Scientist: The target is a glutaredoxin domain-containing protein from Oedothorax gibbosus: MEGISPEGMDEQQLDMYWRGASVELINKHRVLVFGKSTCPYCIRVKDLFKKLGVEFFAYEFDQEGDDGLRMKKAMHQYTGKTSVPQVFIKGKHIGGCDDTMSAHDKGEIQKLLQNGCS

The starting minibinder is: SRELRRALREIKRQLEEAMREGDRNRAEFAVGRFWFLVGRSRNRRLMRRVQRRMRRAMSGGFPRELRRLLEEIRRVLRAAERAAQ

Folding the sequences together gives this model.
């Protein structure tokens, strides 16, 4: 893909780039989990979606090097949250592990995923 | 593409709302989304123009530069709509 390389950007431009990248990732996937591969709460959330047979994308900050640090900063700026996991379903911010489990217990995850699928 | 046009319309709306409400964080995310999309394009003149305006708007918080960015978004959206016809 041709375009402006992140290597040619100053810090302000990189911040803006990663803000954009975060929202595009959120909008690209039906279910997005921002997390770390070794975090127990992140694993619990991923296991929930696996058990439900729900396709999800996990962005693992700890596996992305410097890109991961910048994406995590963008997530913080977007959500106001510094903790992981942070879960999005069809672009809507669900929250962390407790929020996701509560949404599941209330049947809210199934409602969000059912619209537009018929 | 349909996805591109939808994204541009949403970005335009978000920037317009953020400017009306004086919501800087929301404006910065709208500009960031536009910057990300422009950075994936092959239009280097557009990329450089948006980069310059973005830098000015974010460095000084000047409403004029945000209006210029909104004009760029509108221009790109119109071009995308014409290509779909």
């Amino acid at each position: 893909m041709e375009g402006i390389s992140p290597e040619g950007m100053d810090e302000q431009q990189l911040d803006m780039y990663w803000r954009g990248a975060s929202v595009e990732l959120i909008n690209k996937h039906r279910v997005l989990v921002f997390g770390k591969s070794t975090c127990p709460y992140c694993i619990r959330v991923k296991d929930l979606f696996k058990k439900l047979g729900v396709e999800f994308f996990a962005y693992e900050f700890d596996q992305e090097g410097d890109d991961g640090l910048r994406m995590k900063k963008a997530m913080h700026q977007y959500t106001g949250k510094t903790s992981v996991p942070q879960v999005f379903i069809k672009g809507k911010h669900i929250g962390g592990c407790d929020d996701t489990m509560s949404a599941h217990d209330k049947g809210e995850i199934q409602k969000l995923l059912q619209n537009g699928c018929s | 593409s349909r996805e591109l046009r939808r994204a541009l319309r949403e970005i335009k709306r978000q920037l317009e709302e953020a400017m009306r409400e004086g919501d800087r964080n929301r404006a910065e995310f709208a500009v960031g989304r536009f910057w990300f999309l422009v950075g994936r394009s092959r239009n280097r003149r557009l990329m450089r123009r948006v980069q310059r305006r973005m830098r000015r708007a974010m460095s000084g918080g000047f409403p004029r530069e945000l209006r210029r960015l909104l004009e760029e978004i509108r221009r790109v959206l119109r071009a995308a709509e014409r290509a779909a016809q």

Colleague: All structures and binding outcomes here are computed predictions, not measurements.

Scientist: What happens when binder Asn25 goes to Ala and Arg40 to Leu?

Colleague: The modelled interface deteriorates sharply. Both sit on the binder's second helix, where Asn25 grazes target Arg19 and Gln77, and Arg40 grazes target Glu2. Neither replacement keeps a steady contact, and binder Glu28 stops resting against target Arg19. Light polar contacts may matter here, though the two effects can't be separated. The starting design remains the template, the best design so far.

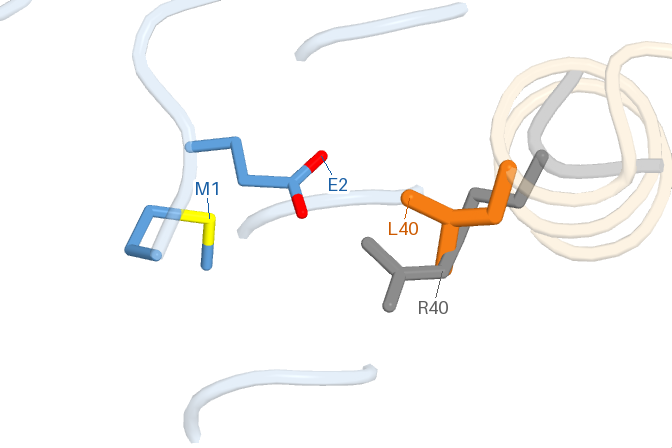
Binder Arg40 to Leu near target Met1 and Glu2, with the old side chain gray, the new one orange and target residues blue. In every panel, a dashed line is a polar contact in that particular model; a bond that most other predictions lack is treated as absent in the text.

Scientist: How about binder Arg33 to Lys with Phe36 to Leu?

Colleague: That scores far below the template. On the second helix, Arg33 lies against target Val23 and forms a salt bridge with Glu24, while Phe36 covers target Tyr17, Gly20, Ala21 and Glu24. Lysine keeps the charge and leucine stays hydrophobic, but both lack the original flat groups. Shape may be the issue, though the candidate has no reliable pose to inspect.

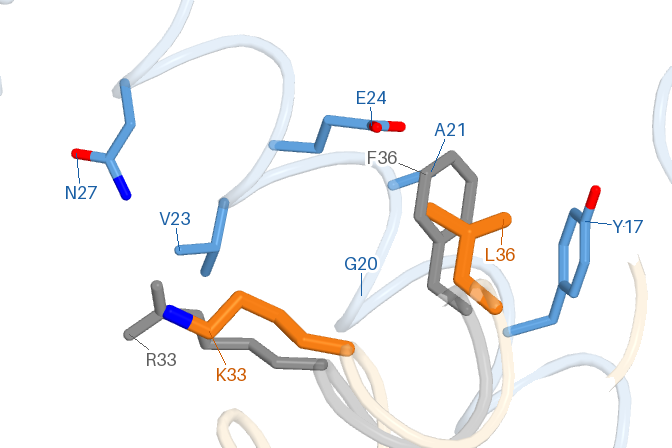
Binder Phe36 to Leu and Arg33 to Lys, with target Tyr17, Gly20, Ala21, Val23 and Glu24.

Scientist: And binder Phe29 to Tyr with Arg42 to Tyr?

Colleague: The modelled interaction gets weaker. Tyr29 keeps the second-helix phenylalanine's contacts with target Arg19, Val23, Gln77 and Tyr78, adding hydrogen bonds to target Ser22 and the Arg19 backbone. Loop position 42, previously free of the target, now meets its Met1. However, binder Val31 and Met54 lose their packing against target Met16, which may outweigh the new bonds.

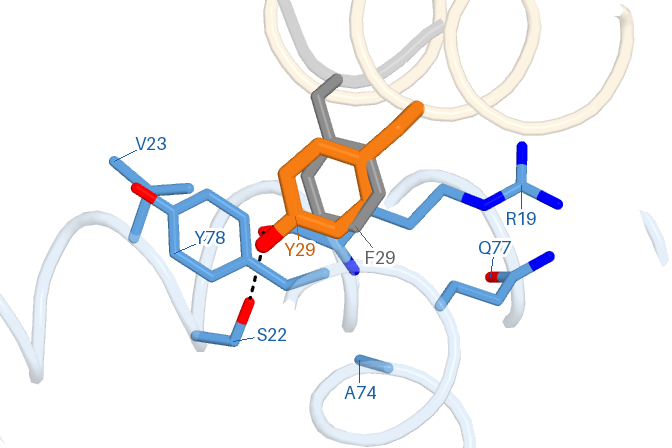
Binder Phe29 to Tyr among target Arg19, Ser22, Val23, Gln77 and Tyr78.

Scientist: What about binder Phe29 to Lys and Leu37 to Ile?

Colleague: A large predicted loss. Leu37 only brushes target Glu24, whereas Phe29 sits between two target helices. Trading that ring for a flexible, charged chain seems the likelier cause, but the changes come together and the binder can't be placed with confidence.

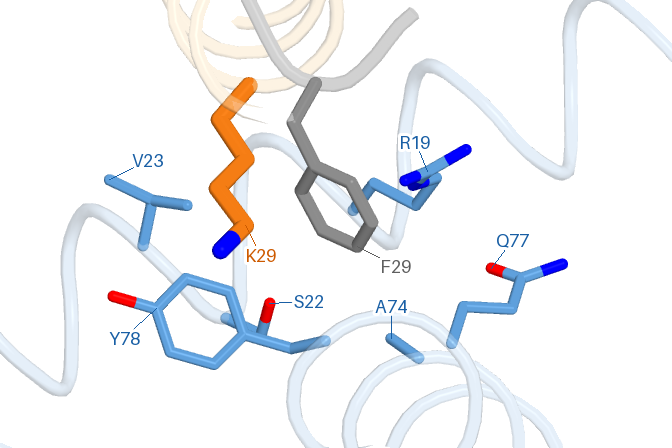
Binder Phe29 to Lys beside target Arg19, Val23, Gln77 and Tyr78.

Scientist: Suppose the binder takes Glu28 to Arg and Gly32 to Thr.

Colleague: The modelled interface deteriorates badly. In the template's second helix, Glu28 forms a salt bridge with target Arg19, and Gly32 lightly meets target Met16 and Gly20. Arginine would bring like charges together, and threonine could crowd a close approach between helices. Both are inferences, since no dependable pose emerges.

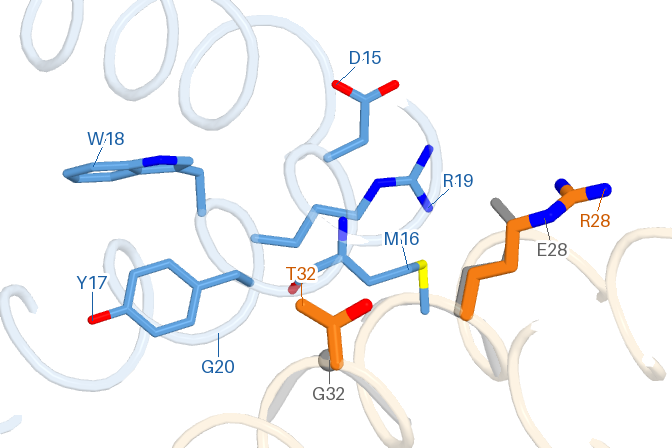
Binder Glu28 to Arg and Gly32 to Thr, laid onto the template's pose near target Met16, Arg19 and Gly20.

Scientist: What do binder Trp35 to Phe and Arg78 to Asp give?

Colleague: A predicted gain, and this becomes the template. Trp35, on the second helix, contacts target Ile4, Met9, Met16 and Tyr17. Phenylalanine gives up Ile4, keeps the others and adds target Gln13, so the smaller ring may settle better against that helix. Binder position 78, on the fourth helix, has no lasting target contact either way, although it could contribute indirectly.

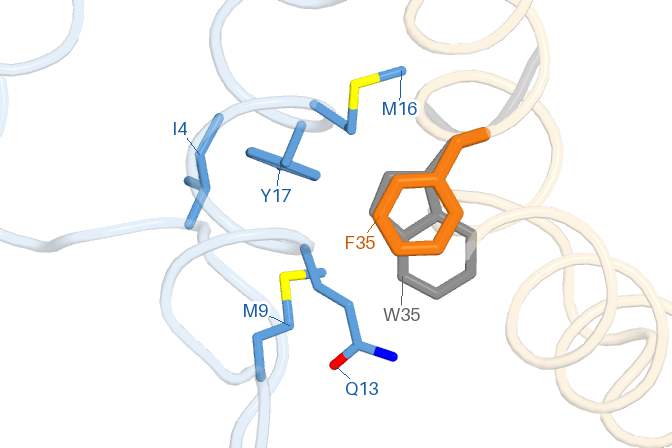
Binder Trp35 to Phe with target Ile4, Met9, Gln13, Met16 and Tyr17.

Scientist: And binder Met58 to Ala with Leu69 to Phe?

Colleague: The modelled interface improves, so both changes carry forward. Met58, on the third helix, leans on target Gln12 and Met16, while alanine just reaches Gln12. Position 69, on the fourth helix, stays out of the interface. Binder Gln51 gains a hydrogen bond to target Gln13, but binder Arg55 loses its salt bridge to target Asp10. These mixed shifts don't clearly explain the gain.

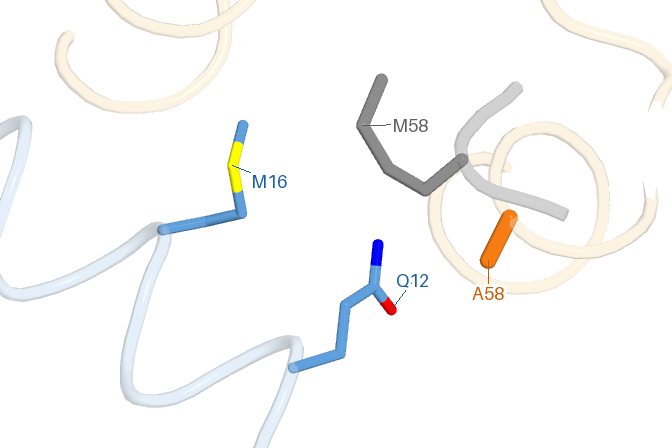
Binder Met58 to Ala beside target Gln12 and Met16.

Scientist: How does binder Phe29 to Ile with Arg33 to Met fare?

Colleague: It scores far below the template. Of the phenylalanine's target partners, Ile29 retains only Val23. Met33 lies along target Gly20, Val23 and Glu24, without the salt bridge. Elsewhere, binder Phe35 comes off target Met16, and binder Arg40 nears the similarly charged target Lys28. Isoleucine plausibly can't span the patch the ring covers, though its effect isn't isolated.

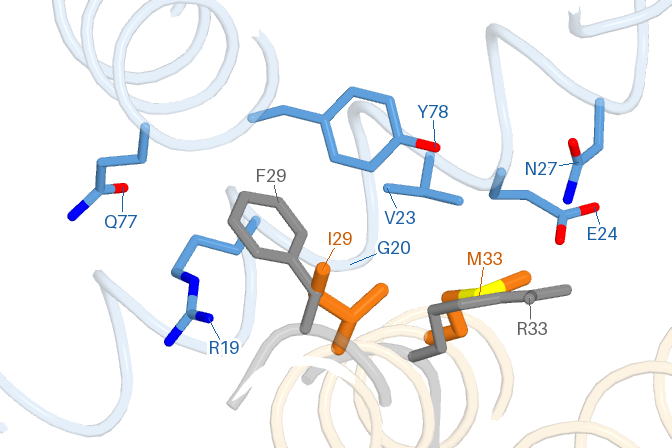
Binder Phe29 to Ile and Arg33 to Met, with target Arg19, Val23, Glu24, Gln77 and Tyr78.

Scientist: What of binder Arg33 to Ala and Phe36 to Trp?

Colleague: The modelled interaction gets much weaker. Ala33 gives up target Val23 and Glu24 and merely skims Gly20. Trp36 touches the same target residues as phenylalanine, so its bulk brings no new partners. Lost coverage at 33, a poorer fit at 36, or both could be responsible.

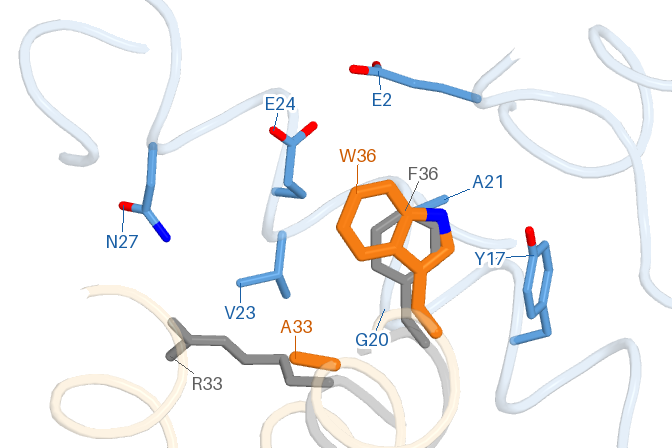
Binder Phe36 to Trp and Arg33 to Ala, with target Tyr17, Gly20, Ala21, Val23 and Glu24.

Scientist: And binder Phe35 to Tyr with Phe36 to Asn?

Colleague: The predicted loss is large. Tyr35 keeps the same target neighbours. Asn36 hydrogen-bonds to the backbone of target Tyr17 and still touches Gly20, but no longer covers Ala21 or Glu24. Binder Gln51 also loses a hydrogen bond to target Gln13. A small amide may be a poor substitute for a broad ring, but either change could be costly.

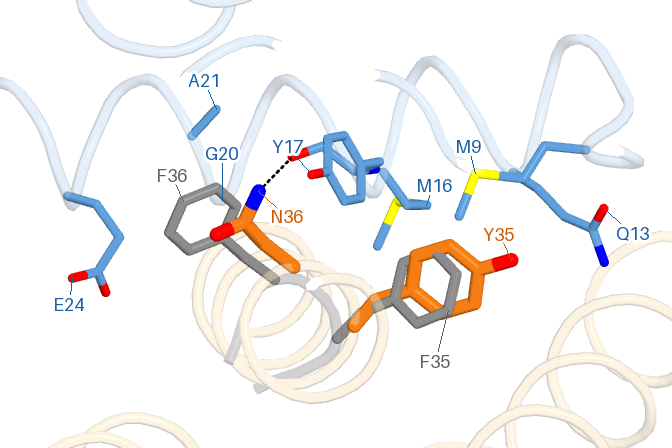
Binder Phe36 to Asn and Phe35 to Tyr, with target Gln13, Met16, Tyr17, Gly20, Ala21 and Glu24.

Scientist: What does binder Phe35 to Tyr do alone?

Colleague: It scores far below the template, so the added hydroxyl is enough to hurt. The ring still meets target Met9, Gln13 and Tyr17 but leaves Met16, and binder Gln51 again loses a hydrogen bond to target Gln13. This largely hydrophobic spot probably accommodates a polar tip poorly. It also means the previous loss can't simply be blamed on binder Asn36.

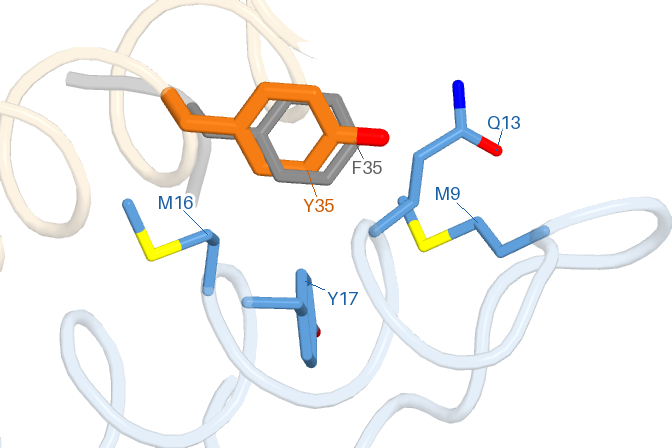
Binder Phe35 to Tyr among target Met9, Gln13, Met16 and Tyr17.

Scientist: And binder Arg33 to Tyr?

Colleague: The modelled interaction gets stronger, making this the template. Tyrosine keeps the contact with target Val23, spreads over Gly20 and Glu24, and replaces the salt bridge to Glu24 with a hydrogen bond. Binder Phe62 also comes to rest on target Met16. Positive charge is evidently dispensable here, and a ring that covers the helix while bonding to the glutamate seems to suit it better.

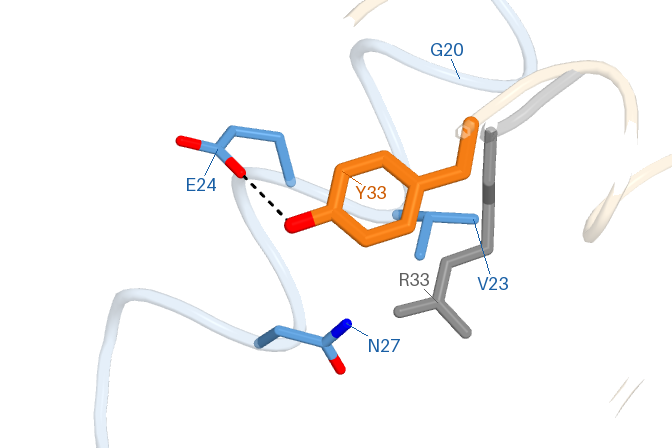
Binder Arg33 to Tyr with target Gly20, Val23, Glu24 and Asn27.

Scientist: How about binder Glu28 to Gly with Val31 to Thr?

Colleague: The modelled interface deteriorates. Glycine removes the salt bridge to target Arg19 and generally makes a helix less stable. Val31, on the same helix, presses against target Met16, which the more polar threonine scarcely touches. Binder Phe62 loses that methionine too. Both charge pairing and hydrophobic cover may contribute.

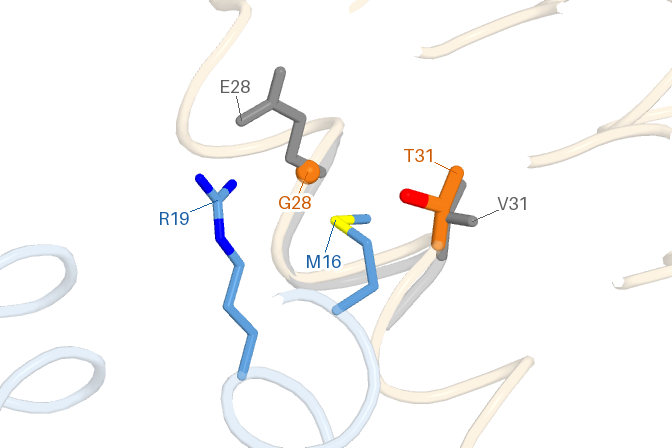
Binder Glu28 to Gly and Val31 to Thr beside target Met16 and Arg19.

Scientist: What happens with binder Glu28 to Arg and Phe35 to Tyr?

Colleague: A large predicted loss. Arg28 lies against target Arg19, replacing a salt bridge with neighbouring positive charges. Tyr35 loses target Met9, and binder Gln51 loses its hydrogen bonding to target Gln13. Repulsion is plausible, but tyrosine alone is costly on the earlier template, so arginine's share is unknown.

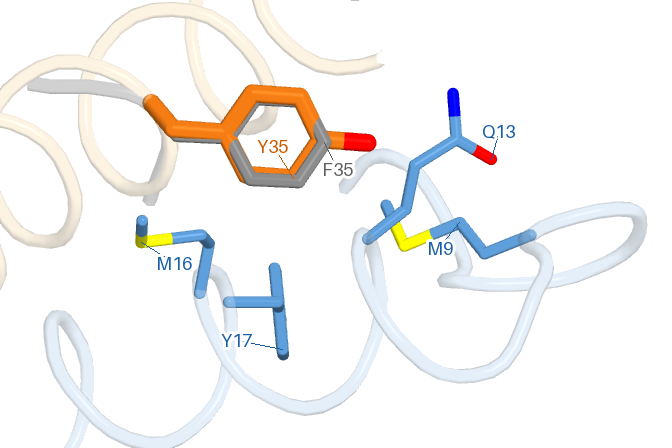
Binder Phe35 to Tyr with target Met9, Gln13, Met16 and Tyr17.

Scientist: And binder Gly32 to Arg?

Colleague: That candidate scores far below the template. Glycine sits just against target Met16 and Gly20, and with arginine there is no trustworthy pose. As with threonine at this position, the likely reading is that a side chain obstructs the close fit between helices.

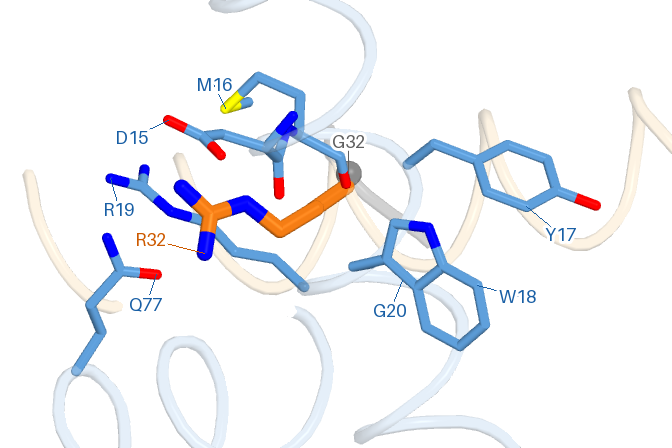
Binder Gly32 to Arg, laid onto the template's pose near target Met16, Arg19 and Gly20.

Scientist: What about binder Asn25 to Phe with Phe29 to Tyr?

Colleague: The modelled interaction gets much weaker. In this template, Asn25 hydrogen-bonds to the backbone of target Gln77, while Phe25 finds no stable partner. Tyr29 bonds to the backbone of target Tyr78 but leaves Gln77. Binder Tyr33 loses its hydrogen bond to target Glu24 and its contact with Gly20, and binder Phe62 leaves target Met16. Together the changes seem to unsettle the wider interface.

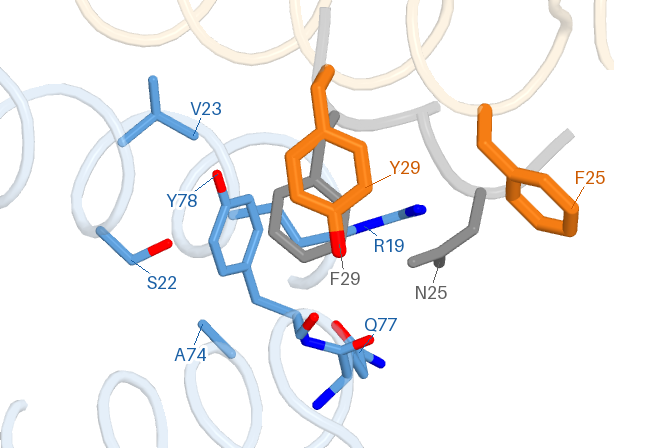
Binder Phe29 to Tyr and Asn25 to Phe, with target Arg19, Val23, Gln77 and Tyr78.

Scientist: Which design comes out best overall?

Colleague: The binder carrying Trp35 to Phe, Arg78 to Asp, Met58 to Ala, Leu69 to Phe and Arg33 to Tyr. It scores far above the start, with a confidently predicted interface: SRELRRALREIKRQLEEAMREGDRNRAEFAVGYFFFLVGRSRNRRLMRRVQRRMRRAASGGFPRELRRFLEEIRRVLDAAERAAQ

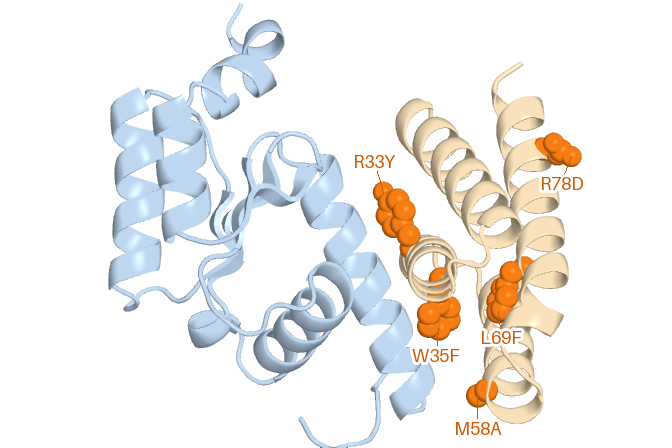
The final complex, with the target pale blue, the binder pale orange and side chains that differ from the start as orange spheres.

Scientist: So what does this target want from a binder?

Colleague: The predictions favor an aromatic face on the binder's second helix. Phe29 spans target Arg19, Val23, Gln77 and Tyr78, and Tyr33 covers target Gly20 and Val23 while bonding to Glu24. Phe35 fits among target Met9, Gln13, Met16 and Tyr17, and Phe36 lies over target Gly20 and Ala21. Between these rings, binder Gly32 appears to allow a close approach.

Around that face, they favor hydrophobic binder residues Val31, Met54 and Phe62 against target Met16. Polar partners complete it: binder Glu28 for target Arg19, binder Asn25 for target Gln77, binder Arg40 for target Glu24, and binder Gln51 for target Gln13.

The clearest things to avoid in the binder are tyrosine at 35 and arginine at 32, each a large predicted loss alone. With less certainty, because the changes come in pairs, the predictions also disfavor replacing Phe29 or Phe36, shrinking position 33 to alanine, making position 25 nonpolar, or removing the negative charge at 28.